Tuning a minibinder against a Novosphingobium protein

The starting design is an 82-residue, four-helix minibinder that sits against a short helix and neighbouring loops of its target, a Novosphingobium pentaromativorans protein annotated as "twin-arginine translocation pathway signal".

The target sequence, possibly a single domain, is: MTLSRRHIIGGVLVGTAGLVAPRAFAAVRSTDAPDLLPQAKAALDAHASRIRHRDVVGLVDFSQPSRNPRFQIVDLSSGRILQTYFVAHGRGSDPGNSGFVERFSNRPGSNASCRGGFLTASTYYGKHGRSGRLVGLDPDNSNAASRAIVMHGADYVNPHMARISGRIGRSLGCFSVPVHDINEVLGHLGEGRLLFASK

The starting binder is: QRRLTTFQRMDKILYAAIEQWQQQQRQRGLPPDPSLFADSLSPSDRERIKKLYAKLLDVPEDDPEVADLLAQLKAAFQKALQ

The binder's first helix runs along target Asp155, Tyr156, Asn158 and His160. Its other helices gather around target Ile164, and the third also reaches target Met161 and the loop bearing Arg167 and Arg170. All structures and outcomes here are computed predictions, untested by experiment. Each round makes one mutation in the incumbent, the best binder so far.

Q: In round 1, L57K replaces binder Leu57, which rests against target Met161, Arg167 and Ile168 from helix 3. Is it predicted to strengthen or weaken binding?

A: It is predicted to weaken it, so leucine stays. The variant cannot be placed reliably on the target. Lysine plausibly suits neither the greasy neighbours nor the positive arginine.

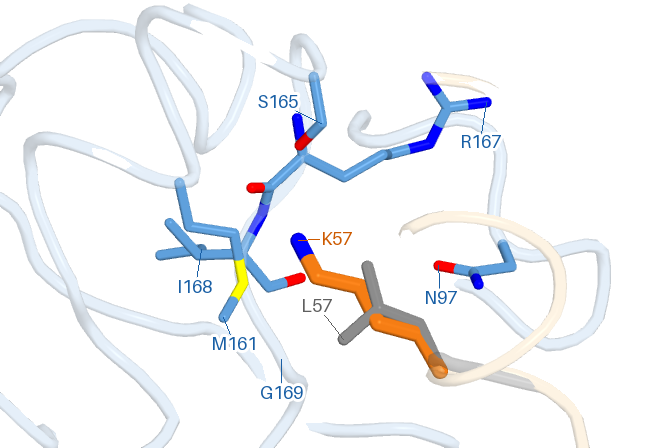
L57K laid onto the earlier pose near target Met161, Arg167 and Ile168, with the old side chain gray, the new one orange and target residues blue. Each close-up shows one of several predicted models, with close polar atoms joined by dashes; the text follows the consensus of the predictions, so the two can differ.

Q: Binder Phe7, in helix 1, leans on target Tyr156. How does F7L, in round 2, affect the favourability of binding?

A: Predicted favourability goes down, and the mutation is dropped. No dependable binding geometry emerges. Leucine may fit the tyrosine less well than a flat ring does.

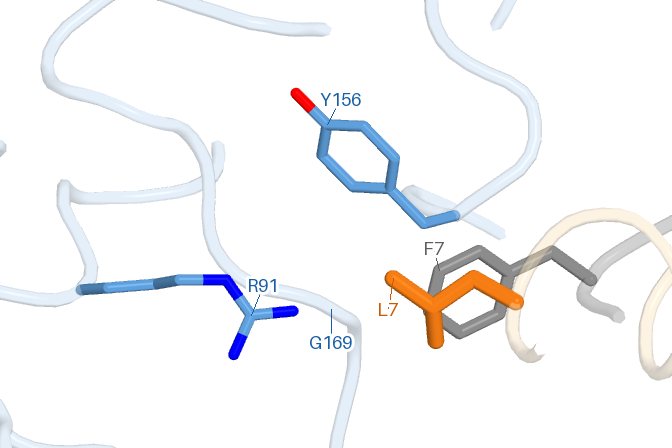
F7L beside target Arg91, Tyr156 and Gly169.

Q: Further along helix 1, binder Ile18 touches target His160. How would you rate round 3's I18T?

A: Most likely neutral for predicted binding, so isoleucine remains. Threonine hydrogen-bonds to the histidine and the binder shifts, perhaps trading nonpolar contact for a polar one of similar worth.

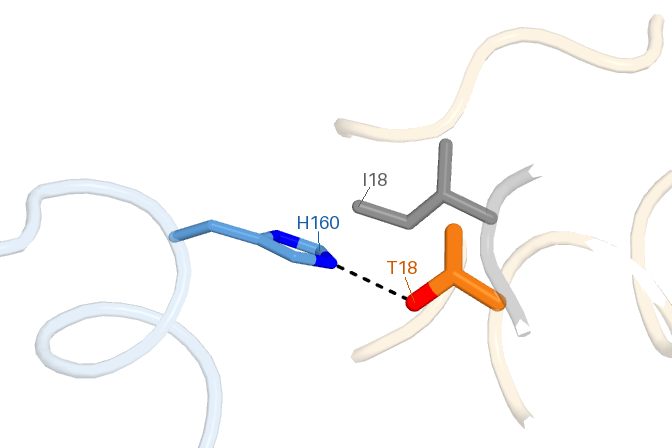
I18T beside target His160.

Q: Binder Pro34, in helix 2, only grazes target Ile9 and His160. Were the binder to carry P34L, as in round 4, how would it fare?

A: Likely on par with the incumbent, which stays. The variant's placement is uncertain, so contacts cannot explain the tie.

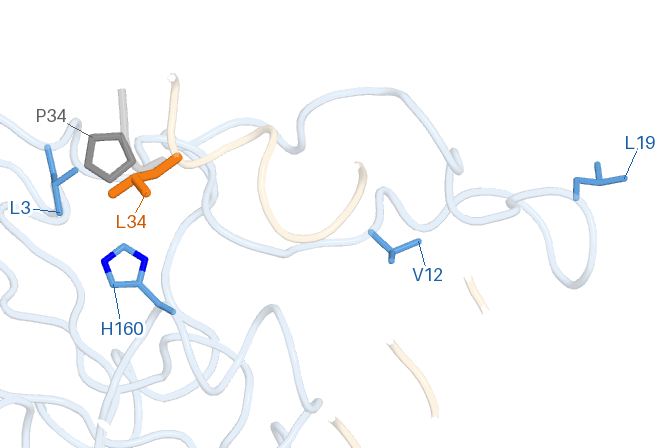
P34L with target Leu3, Val12, Leu19 and His160.

Q: Binder Leu73, in helix 4, has no consistent contact with the target. Does round 5's L73F make the association less stable?

A: No, it is predicted to become far more stable, and this variant becomes the incumbent. Phe73 reaches target Met161, and as the binder shifts, its Leu14 meets that methionine too. The larger ring probably fills a gap, and aromatic rings pair well with methionine's polarizable sulfur.

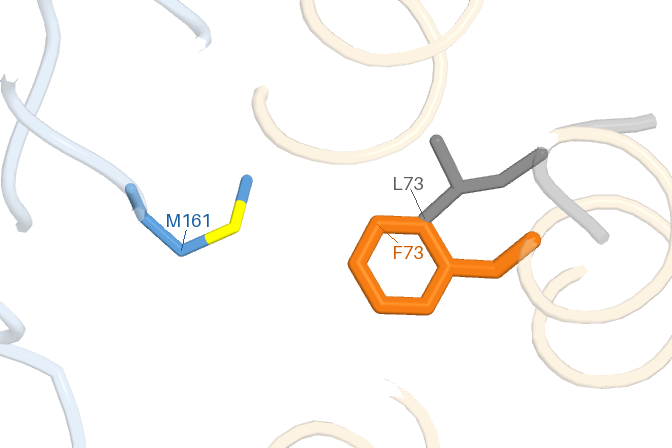
L73F beside target Met161.

Q: Binder Tyr15, in helix 1, hydrogen-bonds to target Asn158 and lies against His160. Should Y15D, in round 6, strengthen or weaken binding?

A: It is predicted to weaken it greatly, so tyrosine stays. Aspartate keeps no lasting hold on the target. It is probably too short for the hydrogen bond, and it has no ring to offer the histidine.

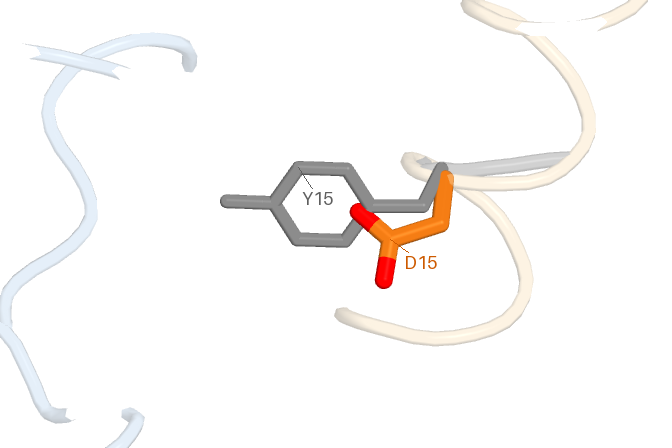
Y15D, with the old binder laid onto the new pose and no target residue near enough to draw.

Q: Round 7 returns to binder Phe7, now touching target Asp155 and Tyr156. What does F7A do to the favourability of binding?

A: It goes up in the prediction, and F7A joins L73F in the incumbent. Alanine touches the same two residues, while binder Gln8 and Asp11 gain contact with target Asp155. A small side chain may let the helix settle closer, though size alone cannot explain why leucine fares worse than phenylalanine.

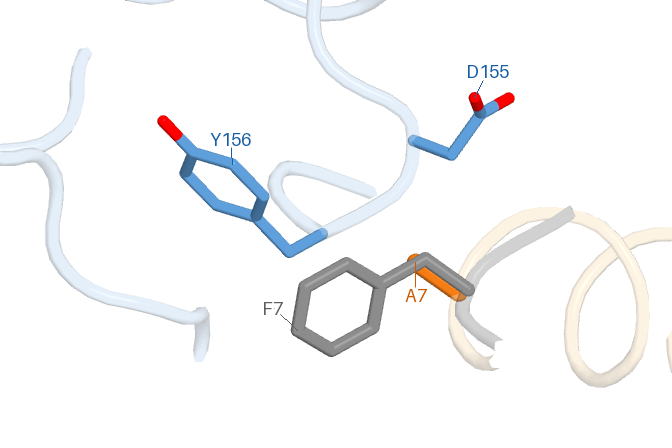
F7A beside target Asp155 and Tyr156, with the old binder laid onto the new pose.

Q: Binder Asp33 lies in a loop, without a regular partner on the target. How does round 8's D33Y rate?

A: Neutral for modelled binding, most likely, and it is not kept. Tyrosine finds no steady partner either, which suggests that this position contributes little to the interface.

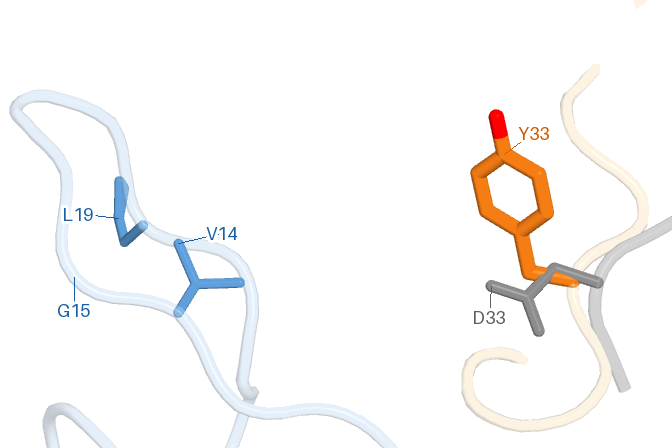
D33Y with target Val14, Gly15 and Leu19.

Q: Binder Phe77, in helix 4, presses on target Ile164. How would a binder carrying F77R fare in round 9?

A: Likely far worse than the incumbent, which stands. The variant has no trustworthy docked position. Arginine presumably brings a charge into the hydrophobic cluster around the isoleucine, where shedding its water is costly.

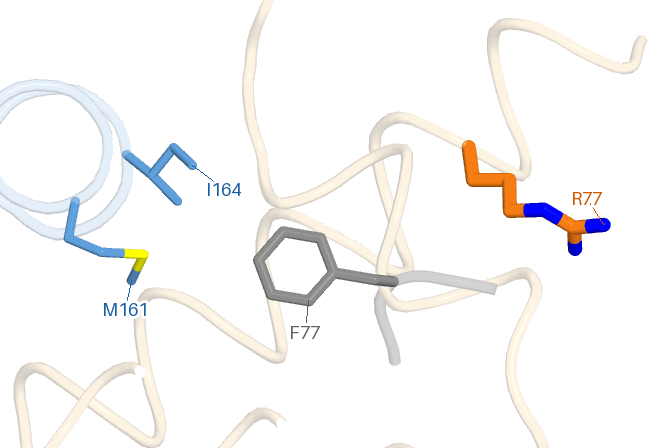
F77R laid onto the earlier pose beside target Met161 and Ile164.

Q: Binder Ile18 still rests on target His160. Does I18V, in round 10, destabilize the association?

A: Yes, the computed association is far less stable, so isoleucine stays. Valine still touches the histidine, but the binder shifts and its Ala7 loses target Asp155. Threonine, of similar size, may escape this penalty through its hydrogen bond, although that round uses an earlier incumbent. The contacts do not fully explain so large a loss.

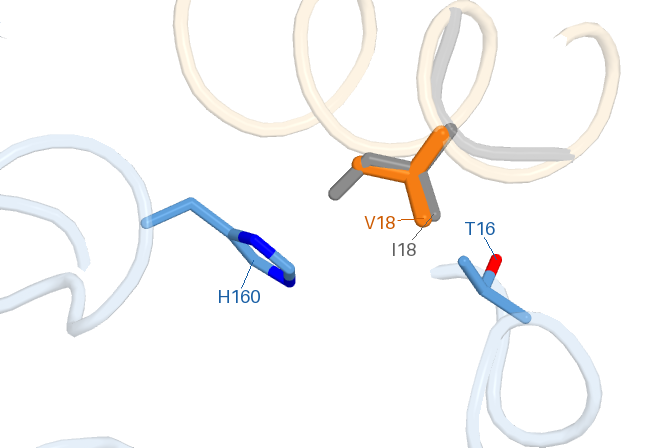
I18V near target Thr16 and His160, with the old binder laid onto the new pose.

Q: Binder Ala7 sits against target Asp155 and Tyr156. Is round 11's A7V expected to strengthen or weaken binding?

A: Neither; predicted binding stays about the same, and alanine is retained. Valine keeps both contacts, so there seems to be room for a compact branched side chain.

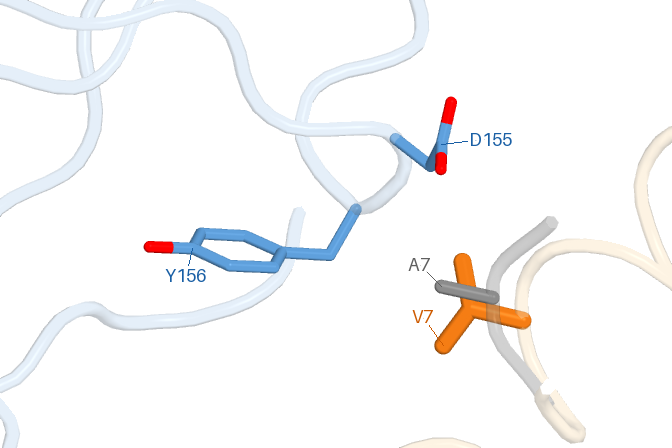
A7V beside target Asp155 and Tyr156.

Q: Binder Phe73 lies against target Met161. How does favourability respond when round 12 restores the original residue with F73L?

A: It falls sharply in the prediction, so phenylalanine stays. Leucine loses the methionine, while binder Leu14 parts from target His160 and binder Phe77 from target Ile164. Together with round 5, this suggests that the ring supports the surrounding packing as well as making its own contact.

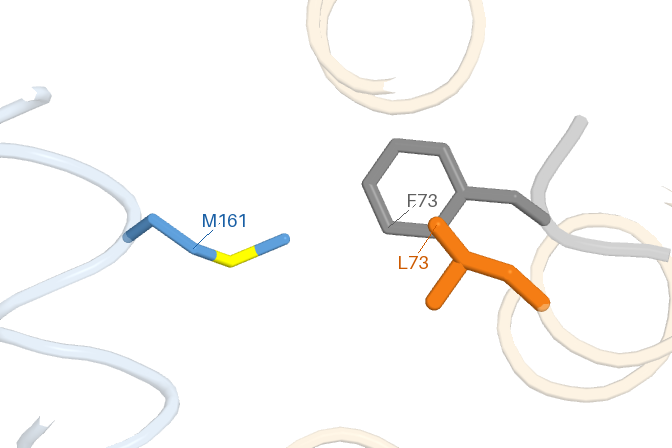
F73L beside target Met161.

Q: Binder Asp11, in helix 1, hydrogen-bonds to target Asn158 and touches the likewise negative target Asp155. How would you rate D11N in round 13?

A: Most likely beneficial for predicted binding, and it is carried forward. Asparagine keeps the bond to target Asn158 and adds one to the backbone of Asp155, a residue that binder Gln8 now hydrogen-bonds to as well. The amide probably helps by removing repulsion and supplying a hydrogen-bond donor in nearly the same shape.

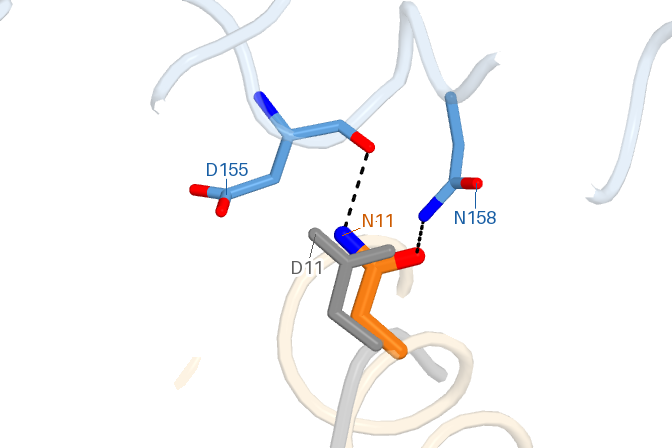
D11N beside target Asp155 and Asn158.

Q: Binder Ala54, in helix 3, just brushes target Arg167. With A54K, how would the binder fare in round 14?

A: Likely level with the incumbent, so alanine remains. Lysine reaches target Asn97 and Arg167, but placing a positive charge beside the arginine may cancel the benefit.

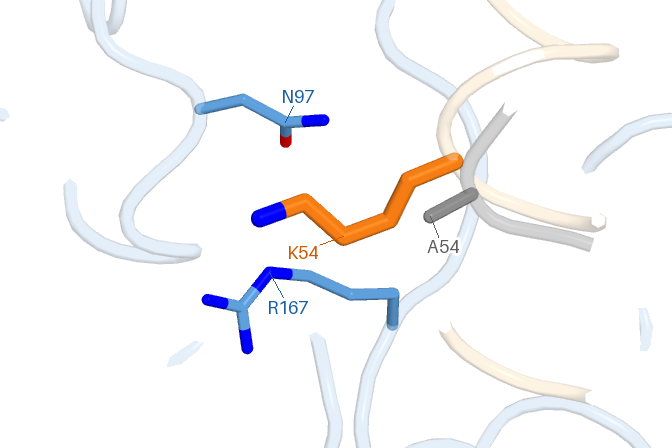
A54K beside target Asn97 and Arg167.

Q: Binder Ser35, in helix 2, makes only glancing contact with target His160 and Arg163. Does round 15's S35D make the association less stable?

A: No, predicted stability is about the same, and serine stays. Aspartate forms a salt bridge with target Arg163, but binder Arg46 loses its hydrogen bond to that residue's backbone. The gain and loss may offset each other.

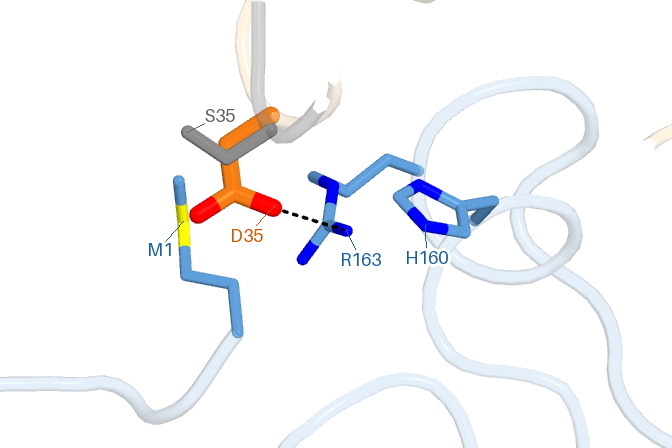
S35D with target Met1, His160 and Arg163.

The best design overall is F7A+D11N+L73F. It is predicted to bind far better than the start, with a confidently modelled interface.

Its sequence is: QRRLTTAQRMNKILYAAIEQWQQQQRQRGLPPDPSLFADSLSPSDRERIKKLYAKLLDVPEDDPEVADLLAQFKAAFQKALQ

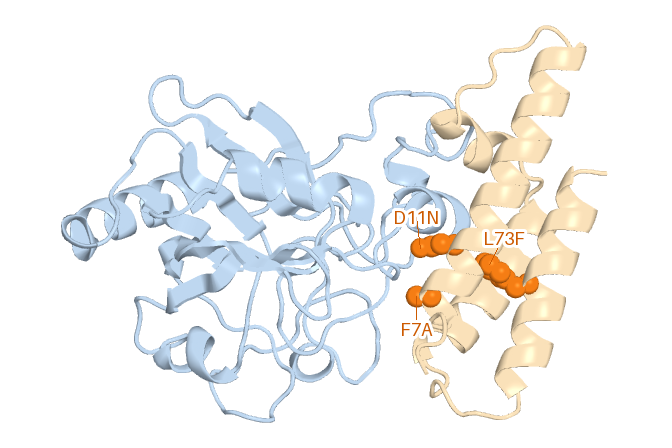
The final complex, with the target pale blue, the binder pale orange and the mutated side chains as orange spheres.

For this target, the predictions favour a hydrophobic cover over Met161 and Ile164. Binder Phe73, Leu14 and Tyr53 surround the methionine, while binder Phe77, Phe37 and Ile49 help enclose the isoleucine. Along the binder's first helix, they favour a compact alanine or valine at position 7, a neutral amide at 11 facing target Asp155, tyrosine at 15 for target Asn158 and His160, and isoleucine at 18, where threonine is tolerated in the starting design. In helix 3, binder Leu57 lies against the target loop, and the unvaried binder Asp58 forms salt bridges with target Arg91 and Arg170.

The predictions argue against positive charges at binder positions 57 and 77, aspartate at 11 or 15, leucine at 7 or 73, and valine at 18. New charged contacts at binder positions 35 and 54 bring no predicted gain, so an added contact is best weighed against the repulsion it introduces and the contacts it displaces.